# Shaping a minibinder against an anti-sigma factor antagonist

The surface our binder covers is almost entirely helical, mixing leucines and isoleucines with small glycines and serines and several positively charged side chains. It belongs to an anti-sigma factor antagonist from Bacillota.

Target sequence: MTSKVSFKVVDSHLIIKFEGELDNMATYQYKTKLCEVIKLNEFEMVIMDLNNVTFIDSSGIGLILGRYNQIQKYGGHLILCGINKHIKKTIQISGIASIIDIYEDSYDQLKQSEVLL

Starting binder, 89 residues: QEDLQEIFAALYQFVKKQDIEELKEAAKLVEMAIEIAKEKKDDDDDDDDDDDDDDDDIDDLITALEALKGYIKEVIDDEIAYLEEQKKQ

In silico complex, binder last:
């Protein structure tokens, strides 16, 4: 299984879609690109959609938290969505919901319901 | 489960307020907590089976501690990068 990340810009929002495993190898691959994309524009809202993520460990959590710190420095907001059955327990026990807004529905589902607007 | 979430929420806020030296000390304490939790897992049973689901709470603790360790590392790395930017002025 290979992991993948893709980016979409909608207005002042950056949507980051992860696929596959968010582990040590994936975080090594993605960190620089994520930092550069976020730095390039100070997006008002960054949304990480994890709907297609099949596994996450502490390295993946660290990647998310590092981007949270980066976004907070310019006053932006980070949201996680698409919290599926494969990652839900790890996300819950990590405690990151205390500092990052989290939604179980995918970005496409939230956009359709207008929750993120 | 709720008690751990509240403790870790407080810990994330605490980490945000520390300088690099304090963060390095926090990372040492978290690593020590991980080691203690792993030793408790190894010692904790009268059963022959090491894969017993009754140990899920300590595995959850280890996972949360490792996530916190990763967060501390990211905060330290960001602060180091910030200081390097200042040296270019």
């Amino acid at each position: 299984m290979t992991s993948k990340v893709s980016f979409k810009v909608v207005d002042s929002h950056l949507i980051i879609k992860f696929e596959g495993e968010l582990d040590n190898m994936a975080t090594y691959q993605y960190k620089t690109k994520l930092c550069e994309v976020i730095k390039l524009n100070e997006f008002e809202m960054v949304i990480m959609d994890l709907n297609n993520v099949t596994f996450i460990d502490s390295s993946g959590i660290g990647l998310i938290l590092g981007r949270y710190n980066q976004i907070q420095k310019y006053g932006g907001h980070l949201i996680l969505c698409g919290i599926n059955k494969h990652i839900k327990k790890t996300i819950q026990i990590s405690g990151i919901a205390s500092i990052i807004d989290i939604y179980e529905d995918s970005y496409d589902q939230l956009k359709q319901s207008e929750v993120l607007l | 489960q709720e008690d751990l979430q509240e403790i870790f929420a407080a810990l994330y806020q605490f980490v945000k307020k520390q300088d690099i030296e304090e963060l390095k000390e926090a990372a040492k304490l978290v690593e020590m907590a991980i080691e203690i939790a792993k030793e408790k897992k190894d010692d904790d049973d009268d059963d022959d089976d090491d894969d017993d689901d009754d140990d899920d709470d300590i595995d959850d603790l280890i996972t949360a501690l490792e996530a916190l360790k990763g967060y501390i590392k990211e905060v330290i790395d960001d602060e180091i990068a910030y200081l390097e930017e200042q040296k270019k002025q």

Every structure and binding outcome here is computed, not measured. Mutations are always in the binder, and each mutant is compared with the parent sequence, meaning the best design so far.

## 1. Tyr12Glu/Glu74Ser

True or false: Tyr12Glu/Glu74Ser strengthens binding?

Prediction: False; binding gets weaker. The binder trades a ring for a negative charge in helix 1 and loses a charge in helix 3. Neither the starting design nor this mutant is placed reliably on the target, so contacts cannot tell us why.

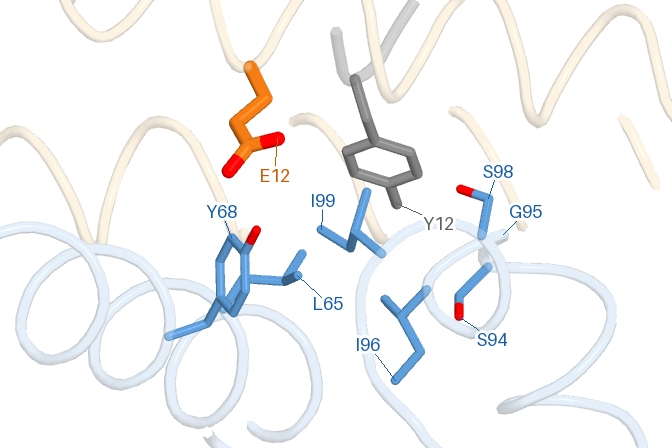
Tyr12Glu, with the old side chain gray, the new one orange, and target residues including Leu65, Ile96 and Ile99 blue. Only one of the repeated predictions is pictured each time, with dashes for its possible hydrogen bonds; only those that persist from model to model count as bonds in the text.

## 2. Asp77Glu

Should we expect Asp77Glu to keep, gain or lose binding?

Prediction: Likely to keep it about the same. This helix 3 side chain grows longer and retains its charge, but finds no consistent partner on the target. We keep the aspartate.

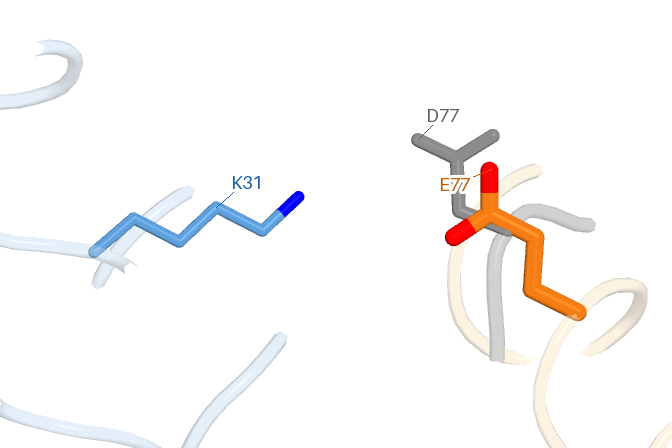
Asp77Glu with target Lys31.

## 3. Gln5Ile/Tyr12Phe

Is Gln5Ile/Tyr12Phe positive, negative or null for affinity?

Prediction: Negative, most likely. Binder helix 1 loses two hydrogen-bonding groups, an amide and a hydroxyl. With no dependable placement before or after, the cause remains open.

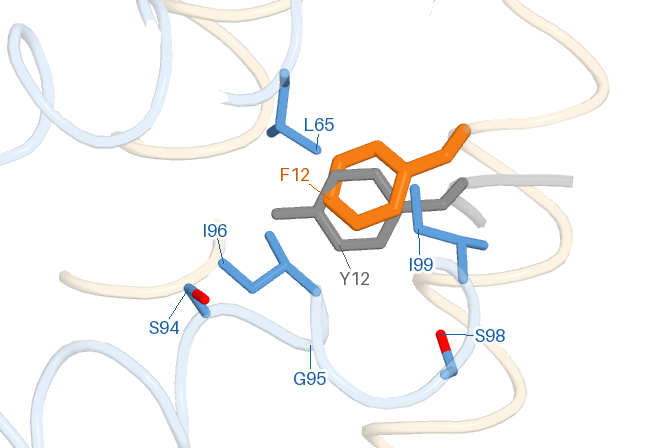
Tyr12Phe with target Leu65, Ser94, Ile96 and Ile99.

## 4. Gln5Glu

Which way does affinity move with Gln5Glu?

Prediction: Nowhere much; it stays put. Helix 1 gains a charge with little change of shape, and the binder's placement remains uncertain. The starting design is still our parent sequence.

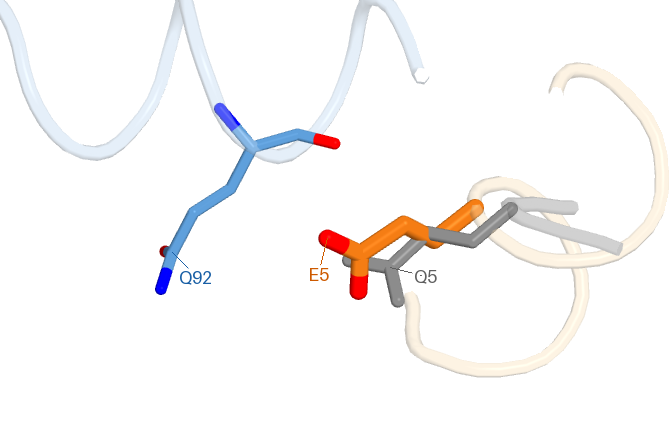
Gln5Glu with target Gln92.

## 5. Glu66Tyr/Ala67Leu

What would you expect Glu66Tyr/Ala67Leu to do to binding, if anything?

Prediction: Probably weaken it. Adjacent positions in binder helix 3 become bulkier and more hydrophobic, but no trustworthy interface emerges to explain the loss.

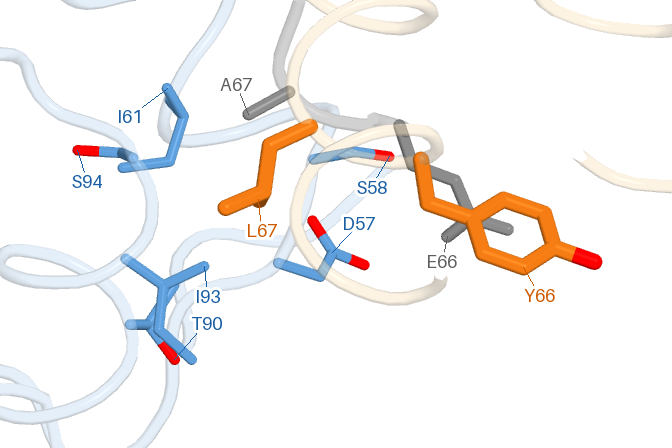
Glu66Tyr/Ala67Leu with target Asp57, Ser58, Ile61 and Ile93.

## 6. Lys16Gly/Ala64Phe

True or false: Lys16Gly/Ala64Phe strengthens binding?

Prediction: True, binding improves. The binder now has a recognizable position on the target. Its Gly16, in helix 1, grazes target Asn69, while its Phe64, in helix 3, brushes target Ile93 and Ser94. Such light contacts explain little, and neither mutation can claim the credit alone. Both carry forward.

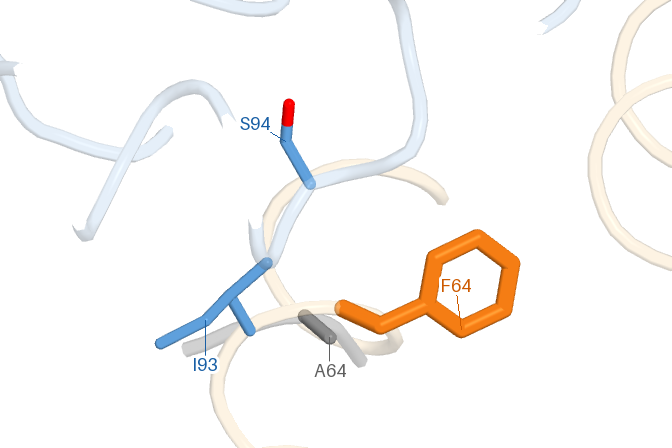
Ala64Phe with target Ile93 and Ser94.

## 7. Thr63Ile

Does the Thr63Ile mutant keep, gain or lose binding?

Prediction: Likely to gain binding. Both side chains reach from helix 3 to target Ile93, and isoleucine plausibly suits that hydrophobic neighbour better. Binder Glu74 and Val75 also settle against target Gly66 and Asn69, respectively, while binder Ala67 leaves target Ser94 and binder Asp78 loses its salt bridge to target Lys31. Ile63 joins the parent sequence.

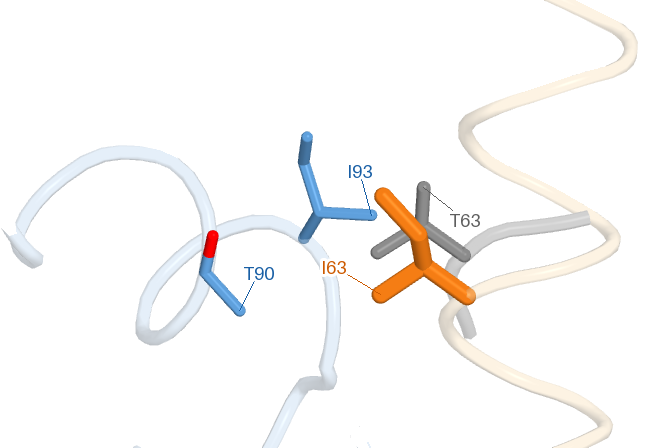
Thr63Ile with target Thr90 and Ile93.

## 8. Phe64Ser

Would you rate Phe64Ser positive, negative or null for affinity?

Prediction: Positive, most likely. The ring only skims target Ile93 and Ser94, whereas serine hydrogen-bonds to the Ile93 backbone, suggesting that a well-placed hydroxyl is worth more here than bulk. Binder Gln5 gains a hydrogen bond to the target's Gln92 backbone and contact with its Gly95, and binder Ala67 meets target Ser58. Binder Phe8 and Ala9 loosen from target Gly95 and Ser98, respectively. We adopt Ser64.

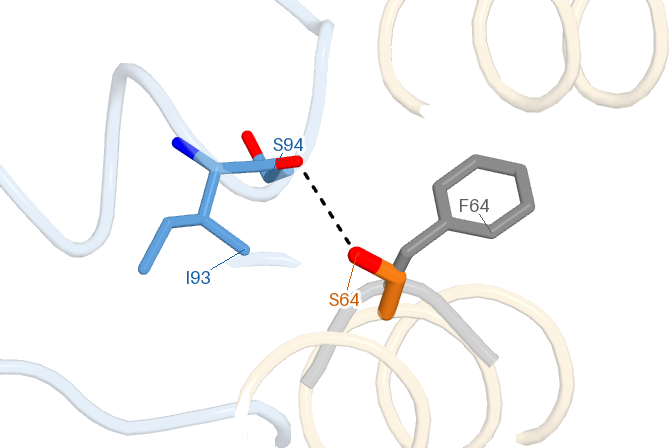
Phe64Ser with target Ile93 and Ser94.

## 9. Asp60Tyr

In which direction does Asp60Tyr move affinity?

Prediction: Downward. Aspartate in binder helix 3 rests against target Ile93. Tyrosine keeps that contact and adds target Lys89, while binder Asp78 regains its salt bridge to target Lys31. These added contacts do not explain the decline.

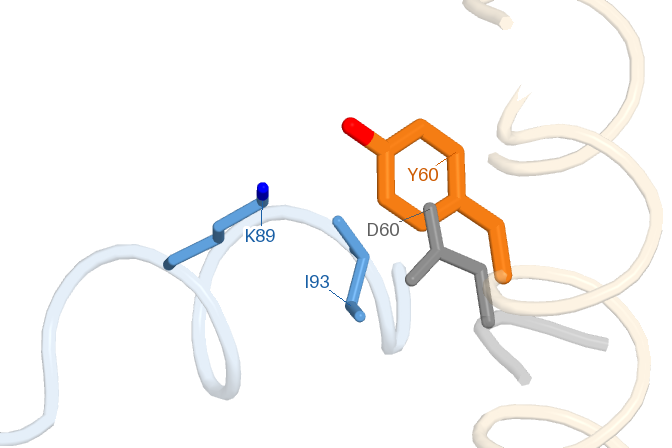
Asp60Tyr with target Lys89 and Ile93.

## 10. Gly16Asp/Ile63Tyr

What, if anything, does Gly16Asp/Ile63Tyr do to binding?

Prediction: It probably weakens it. Binder Asp16 hydrogen-bonds to target Asn69, which glycine only grazes, and binder Tyr71 gains a hydrogen bond there too. Where the parent's Ile63 just brushes target Ser58, tyrosine bonds to the target's Asp57 backbone and spreads across its Ser58, Ile61, Thr90, Ile93 and Ser94. Crowding or burial of polar groups might outweigh these gains, but we cannot tell which mutation is responsible.

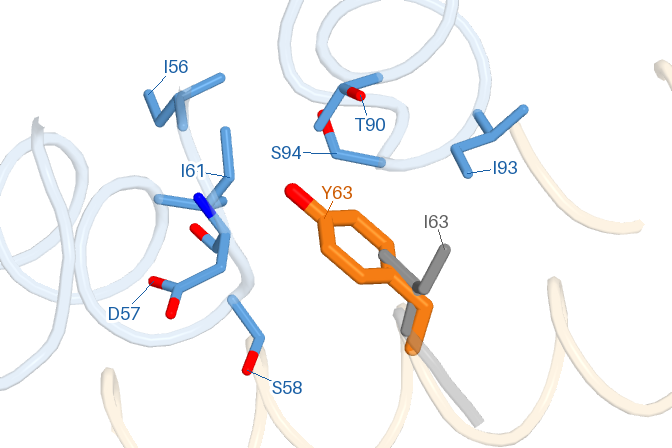
Ile63Tyr with target Asp57, Ser58, Ile61, Thr90 and Ile93.

## 11. Tyr71Ile

True or false: Tyr71Ile strengthens binding?

Prediction: False; binding gets far weaker. The tyrosine in binder helix 3 lies across target Leu65, Gly66 and Asn69, and with isoleucine the binder has no reliable placement. Glycine leaves a flat patch on a helix, which a ring probably covers better than a shorter, branched side chain.

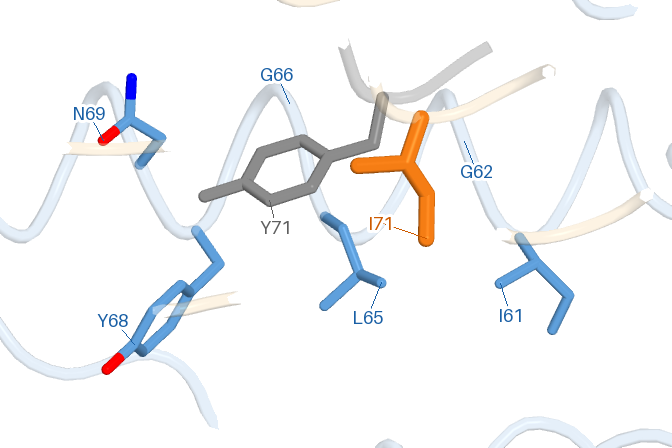
Tyr71Ile with target Leu65, Gly66 and Asn69.

## 12. Tyr12Leu/Asp60Asn

Is Tyr12Leu/Asp60Asn expected to keep, gain or lose binding?

Prediction: Likely to lose a great deal. Binder Tyr12 nestles among target Leu65, Ser94, Ile96 and Ile99 and hydrogen-bonds to the Ser94 backbone, while binder Asp60 touches target Ile93. The mutant has no dependable interface. Losing the ring and hydroxyl is a plausible cause, though removing the charge at position 60 may contribute.

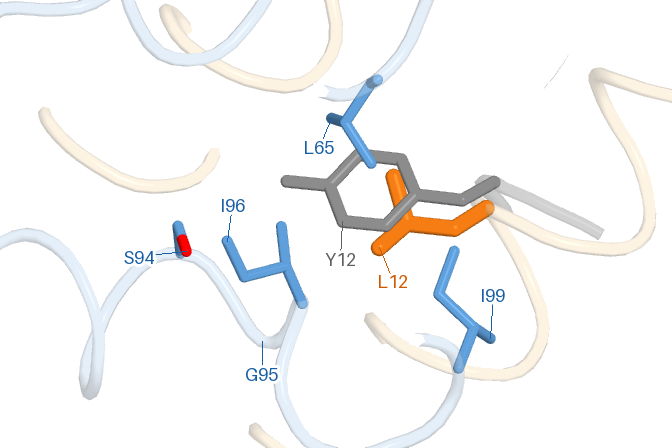
Tyr12Leu with target Leu65, Ser94, Ile96 and Ile99.

## 13. Ala9Val

Is Ala9Val positive, negative or null for affinity?

Prediction: Strongly negative, most likely. Alanine in binder helix 1 lightly touches target Gly95, Ser98 and Ile99, whereas valine presses on Ser98. Binder Gln5 loses its hydrogen bond to target Gln92 and its contact with target Gly95, and binder Ala67 leaves target Ser58. The branched side chain may wedge the surfaces apart.

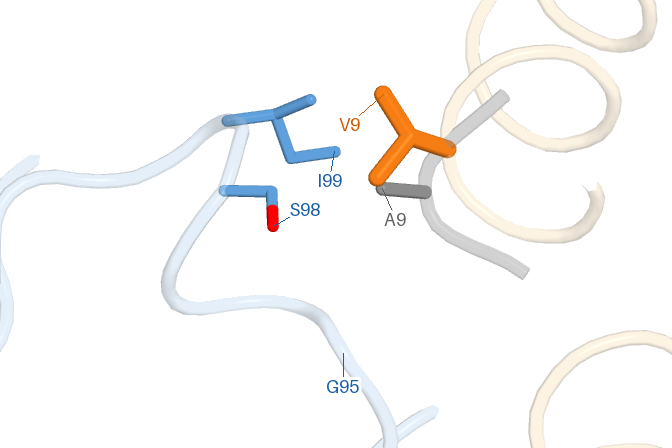
Ala9Val with target Gly95, Ser98 and Ile99.

## 14. Tyr12Val

Where does affinity go with Tyr12Val?

Prediction: Sharply downward. Valine touches target Tyr68 and Ile99 but gives up the target's Leu65, Ile96 and Ser94, including the backbone hydrogen bond. Binder Phe8 replaces Gln5 against target Gly95, while binder Gln13 and Ala67 lose target Ile99 and Ser58, respectively. This single mutation shows that the tyrosine matters, probably for both its reach and its hydroxyl.

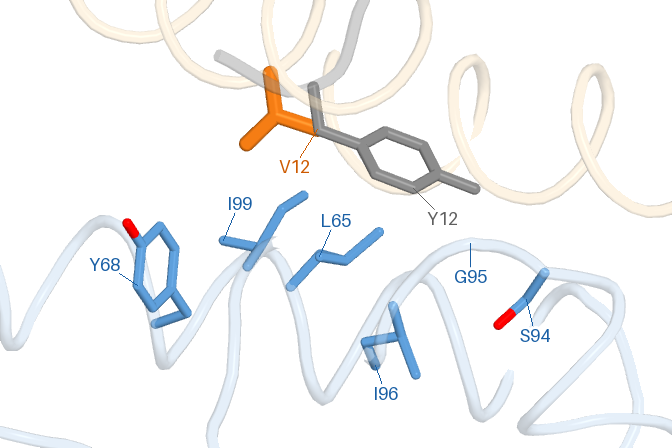
Tyr12Val with target Leu65, Tyr68, Ser94 and Ile99.

## 15. Asp60Ser/Ala67Leu

What would you expect Asp60Ser/Ala67Leu to do to binding?

Prediction: Probably weaken it greatly. In the parent sequence, Asp60 meets target Ile93, and Ala67 fits against target Ser58 and Ile61. The mutant cannot be placed with confidence. Leucine may be too large for that space, although both mutants containing it also carry a second mutation.

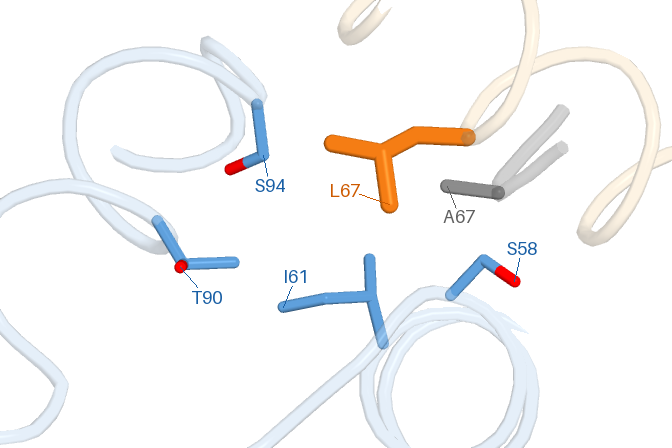
Ala67Leu with target Ser58, Ile61, Thr90 and Ser94.

## 16. Ala9Gly/Gly70Tyr

True or false: Ala9Gly/Gly70Tyr strengthens binding?

Prediction: True, binding improves greatly. In binder helix 3, Gly70 hardly reaches target Gly62, whereas tyrosine lies against target Ser58 and Ser59. The backbone of binder Ile63 also gains a hydrogen bond to target Ser58, and binder Gly9 keeps alanine's light contacts. The ring may fill a gap while glycine eases a tight approach, but their effects are not separated. Both are kept.

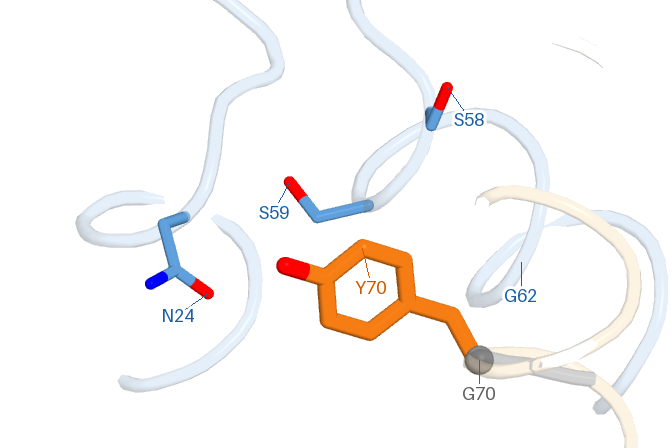
Gly70Tyr with target Asn24, Ser58, Ser59 and Gly62.

## What does this target want from a binder?

The best design carries Ala9Gly/Lys16Gly/Thr63Ile/Ala64Ser/Gly70Tyr. It has a confidently modelled interface and is predicted to bind far better than the start.

Final sequence: QEDLQEIFGALYQFVGKQDIEELKEAAKLVEMAIEIAKEKKDDDDDDDDDDDDDDDDIDDLIISLEALKYYIKEVIDDEIAYLEEQKKQ

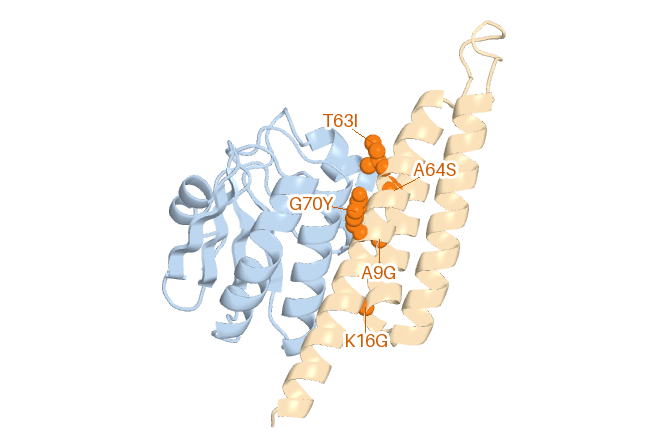
The final complex, with the target pale blue, the binder pale orange, and side chains that differ from the start as orange spheres.

The predictions favor tyrosine at two binder positions above all: 12, which combines hydrophobic packing with a hydrogen bond to the target's Ser94 backbone, and 71, which covers target Gly66. They also favor binder Tyr70, beside target Ser58 and Ser59, in combination with Gly9. Around target Ile93, they prefer a hydrophobic isoleucine at binder position 63, a small hydrogen-bonding serine at 64, and aspartate over tyrosine at 60.

Acidic binder residues complement the target's positive charges in the model: Glu74 pairs with target Lys31 and Arg67, Asp77 with target Lys31, Asp78 with target Arg67, Glu79 with target Lys73, and Glu85 with target Lys39. Their individual value remains unestablished.

The predictions argue against aliphatic replacements at binder positions 12 and 71, against valine at 9 and, less certainly, against leucine at 67 or tyrosine at 63. They favor keeping positions 9 and 67 small, and they do not reward a side chain simply for touching more of the target.